Fitting a nanobody to a Collinsella helix-two turn-helix protein

A protein surface that mixes charged and oily groups poses a chemical problem: a binder must cover the nonpolar parts without leaving polar atoms stripped of water and unpaired. This site, on the integration host factor-like helix-two turn-helix domain-containing protein from Collinsella, set glutamate, aspartate and lysine beside leucine, isoleucine and methionine, across helices and their connecting loops. All structures and binding effects described here were predicted by computation, not measured in experiments.

Target sequence: MSLPFASSTDASTSHTRGAPEMIPNRTTDQRRKSLDKAATVRKERAIIRKDLKIGLMTFEQMLKLADAGCQAAASMRVKQAIGSMPGYGFAKTQQLMRDLHIADGKRVKGLGVRQRAALLEVFGC

Starting nanobody: QVQLVETGGGLVQAGGSLRLSCATSGFISSFYVMGWYRQAPGKERELVASISLLGGTNYADSVKGRFTISRDNAKNTISLEMNSLKPDDTAVYYCNIVPADSRDPDNWGQGTQVTVSS

A model of the two together, with the target as the first chain:
Amino acid sequence: MSLPFASSTDASTSHTRGAPEMIPNRTTDQRRKSLDKAATVRKERAIIRKDLKIGLMTFEQMLKLADAGCQAAASMRVKQAIGSMPGYGFAKTQQLMRDLHIADGKRVKGLGVRQRAALLEVFGC
Amino acid sequence: QVQLVETGGGLVQAGGSLRLSCATSGFISSFYVMGWYRQAPGKERELVASISLLGGTNYADSVKGRFTISRDNAKNTISLEMNSLKPDDTAVYYCNIVPADSRDPDNWGQGTQVTVSS
């Protein structure tokens, strides 16, 4: 009787019982997929901003990308888009936003018809 | 001028599935956005799904969860997998490279007819 006093107590044990780190679940996979999508949008937005800055992409072309469902363009803040244009630093960007009555948090997809026309006149002409 | 050829349309019962394919003469890896559009009789052409340079996707609300756009740069093809089809999905489907800063916004192929019967 009672051979195995050591059997229970020296179960060289995982002390990971506090956190089920390796349990896959749908919430974890859905969150990772959402993070990957967000990372892709951020990388594409950086490409768009660079191409606006160096003149490879016009402001009008960026608007066309937004209209075609490119979320990197459509979800970009308007002040970020203006500030990516050659010659537009913080002060000049903010002044243009005020002059055109564009709200500070407005995204490209939220631009009204008049605001789009005004921006194209500034950048496209 | 990029040439676009759509295939894979047909007649299907509601709830069915189809897979459309688009062959293009240009390298699809060099375009910012590519998309699938559809036009039903008497309606304007509308964007259905798009895929951007790094693989980001966007879908019209009416098709979210049912349609999947994909591309294969090695095969130079863009595909639209359509599941749980509804009669309202009946249209001619077109692929295109967007934006066409292209000289011609009318540079569309013949499209492929999708007809969903009730």

Residues are numbered sequentially along each chain, without an antibody numbering scheme. Every edit was to the binder, and each mutant was made from and compared with the best design so far, called the reference.

The first mutant combined Leu53→Tyr in CDR2 with Val98→Ile in CDR3. Leu53 had grazed target Glu44 and Ile47, and Val98 had lightly touched target Lys64, Leu65 and Ala68. Computationally, this mutant bound less well than the reference and was dropped. Tyr53 settled against target Ile47 and Ile98 against target Lys64 and Leu65, so the closer contacts did not explain the loss.

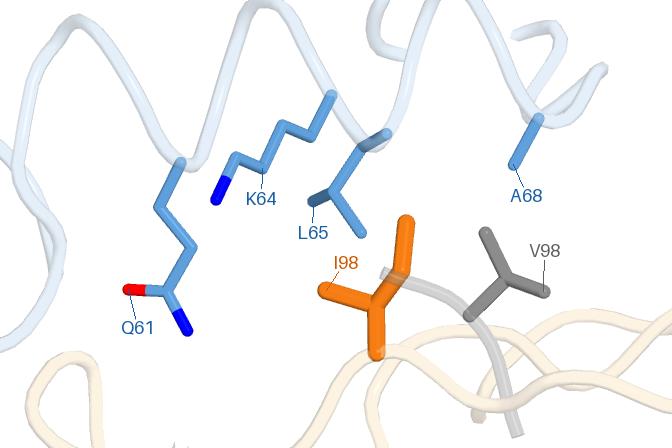
Val98→Ile near target Gln61, Lys64, Leu65 and Ala68, with the old side chain gray, the new one orange and target residues blue. The close-ups each come from a single predicted structure, whose polar contacts are dashed; the description keeps to bonds found in a majority of the models.

Pro99→Ala changed a CDR3 residue that had only brushed target Gln61. The predicted effect on binding was favorable, and the mutant became the reference. The backbone of Ala99 hydrogen-bonded to Gln61, and binder Tyr32 gained packing against target Asp51. Proline restricts the backbone and lacks an amide hydrogen, so replacing it probably made the main chain a better partner for glutamine.

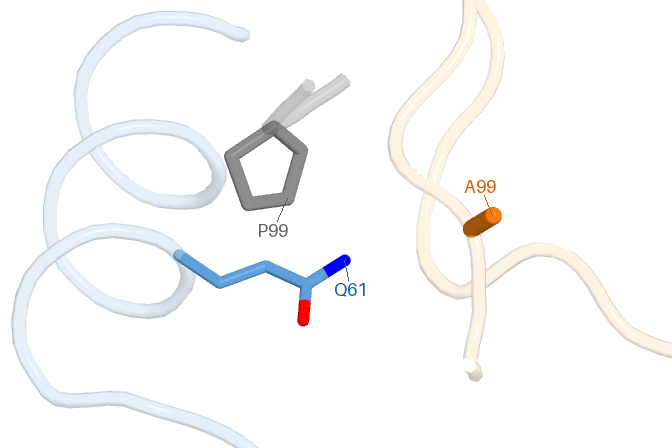
Pro99→Ala beside target Gln61, with the old binder laid onto the new pose.

Ser52→Thr in CDR2 came with Asp101→Asn in CDR3. Ser52 had hydrogen-bonded to target Glu44, while Asp101 had skimmed target Gln61. Judged against the reference, modelled binding improved, and both edits were carried forward. Thr52 kept the bond and added packing against target Glu44 and Cys70, whereas Asn101 only grazed target Leu56 and Gln61. Threonine's extra methyl group may have filled a small gap, though removing the charge at binder position 101 could also have helped.

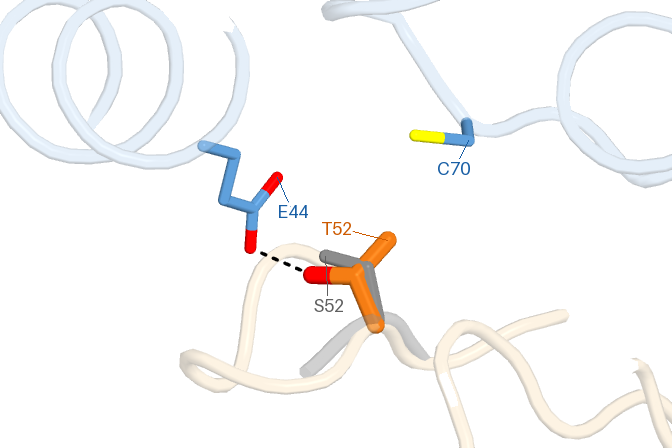
Ser52→Thr with target Glu44 and Cys70.

The next mutant paired Tyr32→Lys in CDR1 with Ser102→Ala in CDR3. Tyr32 had hydrogen-bonded to target Asp51 and rested on target Met57 and Leu65, and the Ser102 backbone had bonded to target Gln61. Predicted binding was far weaker, and the reference stood. Ala102 kept the backbone bond, but Lys32 found no steady partner. Binder Ala99 lost its bond to target Gln61 and binder Leu54 left target Ile47, although binder Phe31 gained packing on target Glu44, Leu65 and Cys70. Lysine may have suited the partly oily patch poorly, but it was not tested alone.

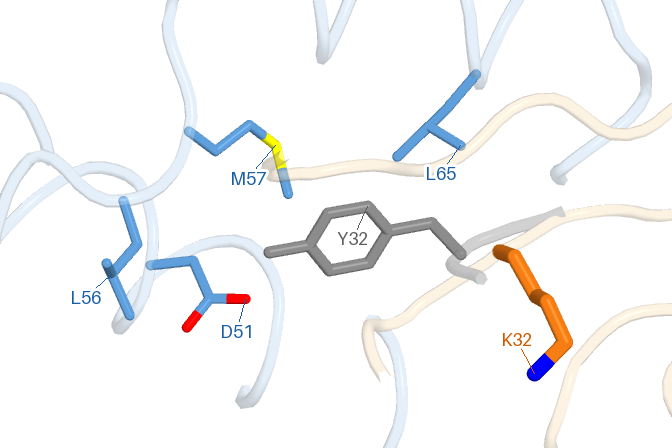
Tyr32→Lys with target Asp51, Leu56, Met57 and Leu65.

Thr52→Tyr replaced the CDR2 residue that had bonded to target Glu44 and lain against both it and Cys70. The computed affinity fell, and threonine stayed. Tyr52 hydrogen-bonded to the backbone of target Ala68, Gly69 and Cys70 and leaned on the latter two, but it gave up Glu44, and binder Asn58 lost its packing on Gly69. The new bonds apparently did not repay what the large ring displaced.

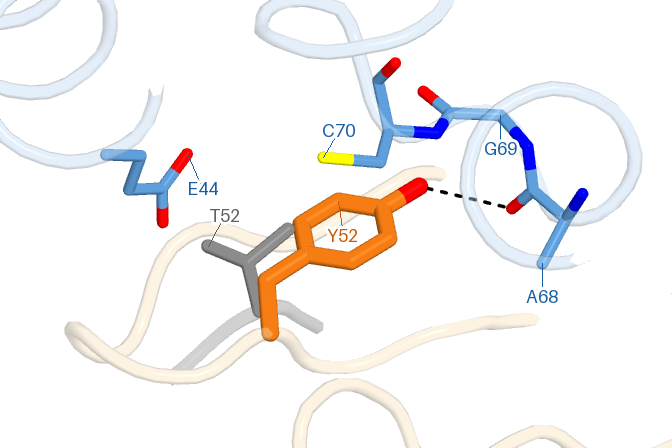
Thr52→Tyr with target Glu44, Ala68, Gly69 and Cys70.

Asn58→Tyr altered a CDR2 residue that had rested on Gly69 in a target loop. The edit left the binder's predicted hold tighter, and it joined the reference. Tyr58 lay against the same glycine, so the contacts alone did not explain the gain. Glycine leaves its backbone exposed, and a flat ring may have covered it better than a small amide.

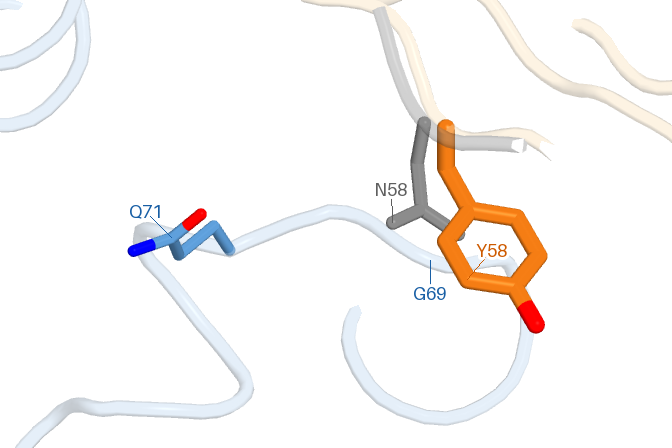
Asn58→Tyr with target Gly69 and Gln71.

Arg103→Ser removed a CDR3 charge that had scarcely reached target Thr58. Computationally, the mutant bound comparably to the reference, which was retained. Ser103 made no steady contact, and binder Val98 lost its packing on target Lys64. The arginine had probably contributed little.

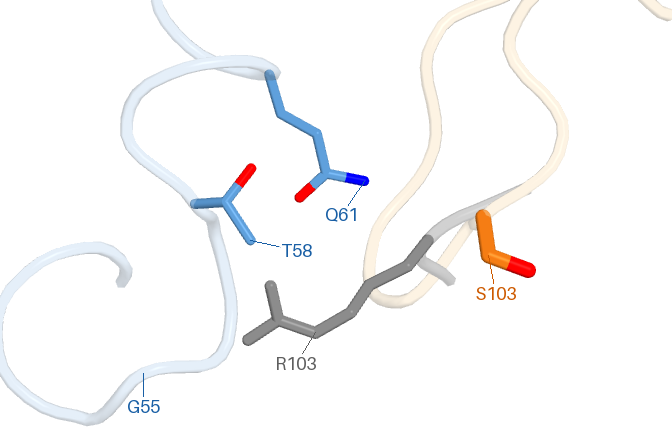
Arg103→Ser with target Gly55, Thr58 and Gln61.

Thr52→Ser and Leu54→Phe were made together in CDR2. Thr52 had engaged target Glu44 and Cys70, while Leu54 had lain against target Lys43 and Glu44, bonding to the latter through its backbone. The predicted effect was unfavorable, and neither edit was kept. Phe54 preserved the leucine's contacts and added target Ile47, while Ser52 kept its hydrogen bond but lost its packing. This again suggested a useful role for threonine's methyl group, although the phenylalanine could have carried its own cost.

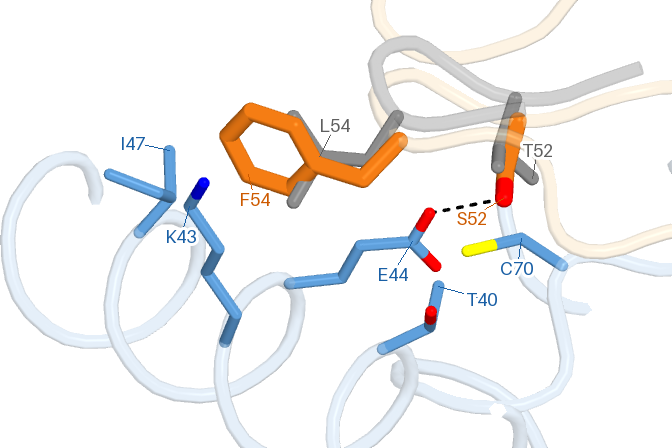
Leu54→Phe and Thr52→Ser with target Thr40, Lys43, Glu44, Ile47 and Cys70.

Val98→Glu and Asp106→Tyr both fell in CDR3. Val98 had nestled against target Lys64 and Leu65, and Asp106 had grazed the same lysine. The effect on modelled binding was a large reduction, and the mutant was discarded. No reliable pose emerged, so its contacts were unknown. Burying a carboxylate beside leucine could have been costly, as could replacing an acid near the lysine with a bulky ring.

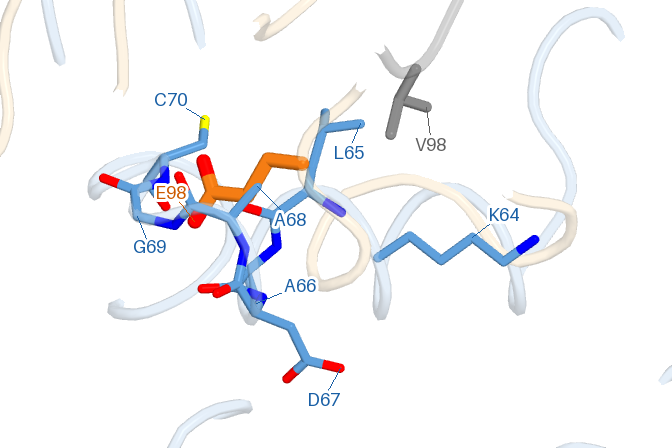
Val98→Glu laid onto the earlier design's pose, with target residues Lys64 through Cys70.

Ser50→Asn in CDR2 accompanied Asn101→Ser in CDR3. Ser50 had hydrogen-bonded to the backbone of target Ala68, and Asn101 had brushed target Leu56. Binding was predicted to be much weaker, leaving the reference unchanged. Asn50 kept the bond, and the Ser101 backbone gained one to target Gln61. However, binder Leu47, Thr52 and Tyr58 lost their packing on target Ala68, Cys70 and Gly69, respectively. The longer asparagine may have propped these surfaces apart, though the paired edits left the cause uncertain.

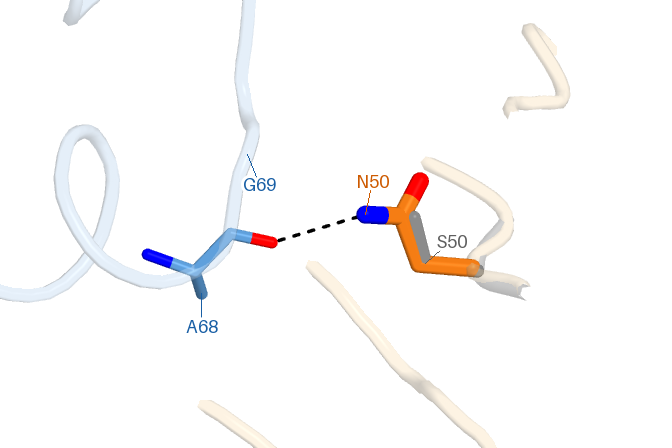
Ser50→Asn with target Ala68 and Gly69, the old binder laid onto the new pose.

Val33→Lys in CDR1 was combined with Asn101→Gln in CDR3. Val33 had sat against target Leu65 and Ala68, while Asn101 had lightly touched target Leu56. The computed affinity fell sharply, and both edits were dropped. The mutant could not be placed on the target with confidence. A long, charged side chain facing two nonpolar residues was a plausible cause, but the glutamine could not be excluded.

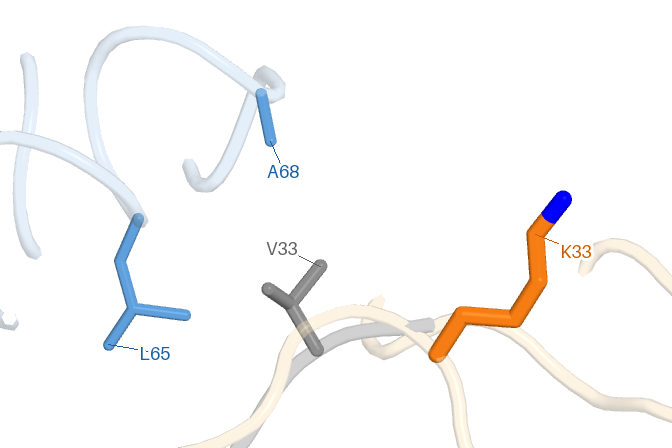
Val33→Lys with target Leu65 and Ala68.

Thr52→Tyr was then tried with Tyr58 present, again replacing the threonine that touched target Glu44 and Cys70. It left the predicted hold far looser than that of the reference and was not kept. Tyr52 bonded to the backbone of target Ala68, Gly69 and Cys70 as before and abandoned Glu44. Binder Leu54 also lost its backbone bond to that glutamate, and binder Tyr58 came off Gly69. The two tyrosines may have competed for the same target loop.

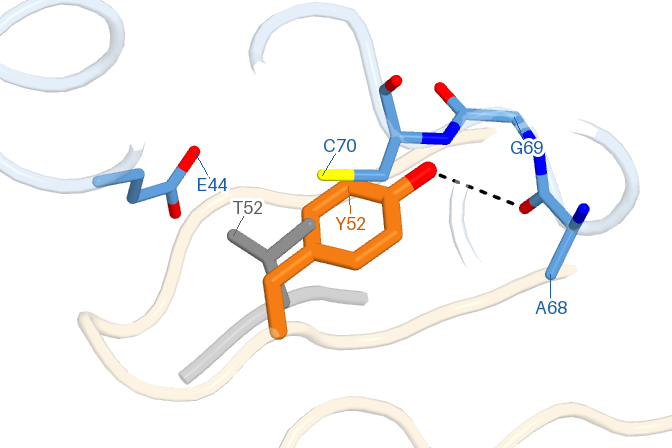
Thr52→Tyr in the Tyr58 binder, with target Glu44, Ala68, Gly69 and Cys70.

Leu53→Glu in CDR2 came with Ser102→Pro in CDR3. Leu53 had skimmed target Glu44 and Ile47, and the Ser102 backbone had bonded to target Gln61. Computationally, this mutant bound better than the reference and replaced it. Glu53 had no steady contact, and Pro102 packed against Gln61 in place of the bond. In CDR1, Phe31 gained packing on target Glu44, Ile47 and Cys70, while Tyr32 let go of target Asp51 and Met57. Proline may have steadied its loop, or glutamate may have encouraged the shift, but neither edit could be credited alone.

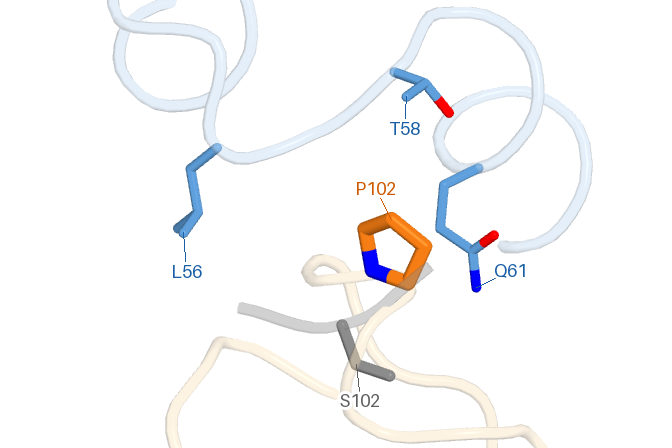
Ser102→Pro with target Leu56, Thr58 and Gln61.

Gly56→Val in CDR2 was paired with Asn101→Ile in CDR3. Binder Gly56 had grazed target Thr40 and Glu44, and Asn101 by now rested on target Leu56. The predicted effect was neutral, so the reference stayed. Val56 met target Lys37, Thr40 and Val41, binder Leu54 also reached Thr40, and Ile101 remained on target Leu56. Meanwhile, binder Phe31, Tyr58 and Ala100 lost packing on target Ile47, Gln71 and Met57, respectively. The gains and losses may have cancelled.

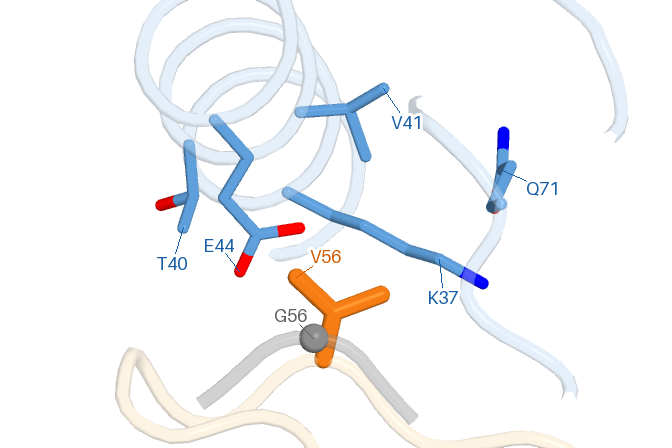
Gly56→Val with target Lys37, Thr40, Val41, Glu44 and Gln71.

Thr57→Leu changed a CDR2 residue in faint contact with target Gln71. Judged against the reference, modelled binding was about the same, and the edit was not adopted. Leu57 was just as marginal, and binder Tyr58 lost its packing on Gln71. This position probably lay too far from the target for a more oily side chain to help.

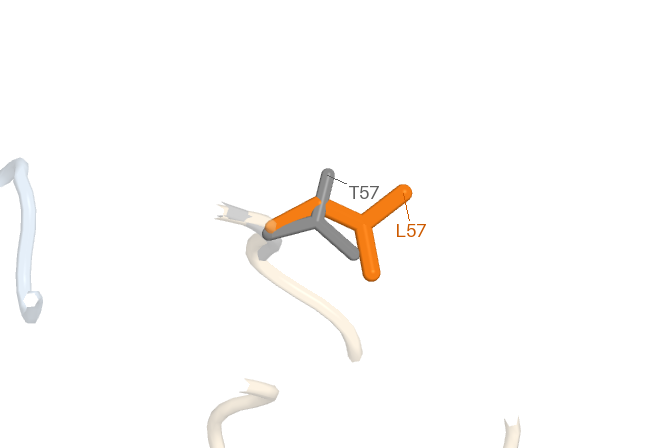
Thr57→Leu, with no target residue close enough to be drawn.

Ser50→Phe replaced the CDR2 serine that had bonded to the backbone of target Ala68. Predicted binding was far weaker, and serine stayed. No dependable pose was obtained. Phenylalanine's side chain cannot make that bond, but the Asn50 mutant had kept it and also fared badly, so limited room was the likelier common explanation.

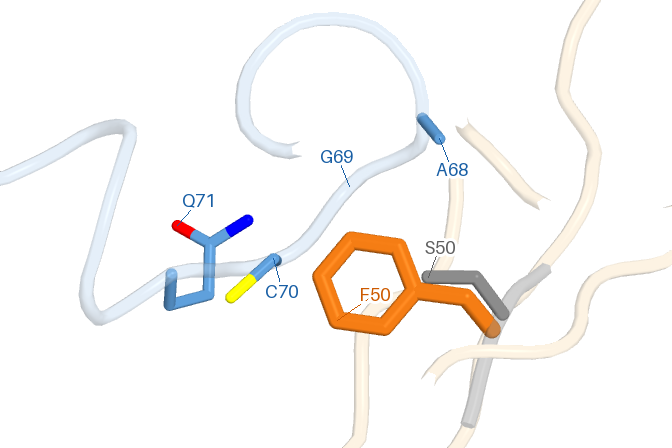
Ser50→Phe laid onto the earlier design's pose, with target Ala68, Gly69, Cys70 and Gln71.

The best design overall carried Ser52→Thr, Leu53→Glu, Asn58→Tyr, Pro99→Ala, Asp101→Asn and Ser102→Pro. It was predicted to bind far better than the starting nanobody, and its interface was modelled with confidence.

Final sequence: QVQLVETGGGLVQAGGSLRLSCATSGFISSFYVMGWYRQAPGKERELVASITELGGTYYADSVKGRFTISRDNAKNTISLEMNSLKPDDTAVYYCNIVAANPRDPDNWGQGTQVTVSS

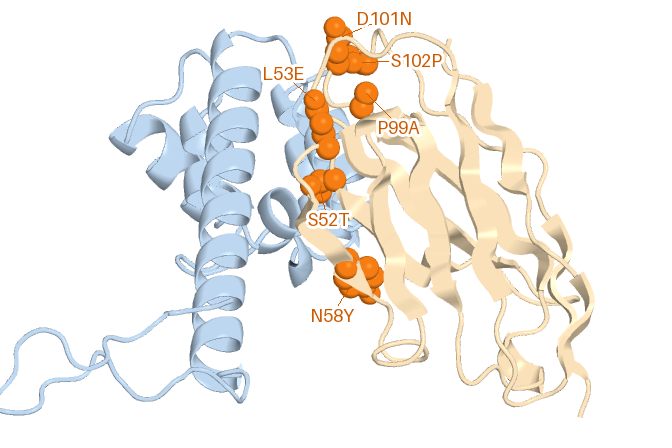
The whole final complex, with the target pale blue, the binder pale orange and side chains that differ from the start as orange spheres.

The predictions favored a close fit around target Glu44 and the stretch from Ala68 to Gln71. On the binder, this meant a small serine at position 50 bonding to the Ala68 backbone, a threonine at 52 bonding to Glu44 while touching Cys70, and a tyrosine at 58 covering Gly69 and Gln71. Nonpolar binder residues surrounded them, with framework Leu47 on target Ala68, Leu54 on target Glu44, and Phe31 on target Glu44, Ile47 and Cys70.

In CDR3, the predictions favored a compact valine at 98 against target Lys64, Leu65 and Ala68, and an alanine at 99 whose backbone could bond to target Gln61. Binder Ala100, Asn101 and Pro102 covered target Met57, Leu56 and Gln61, respectively, while binder Asp106 hydrogen-bonded to Gln61 and formed a salt bridge with target Lys64.

The predictions disfavored mutants with larger side chains at binder position 50, tyrosine at 52, or a new charge at 32, 33 or 98 near target Leu65, although those charges were only tested alongside other edits. Changes at the peripheral binder positions 57 and 103 made little difference. New contacts alone did not ensure better predicted binding, so each gain had to be weighed against what the rest of the interface gave up.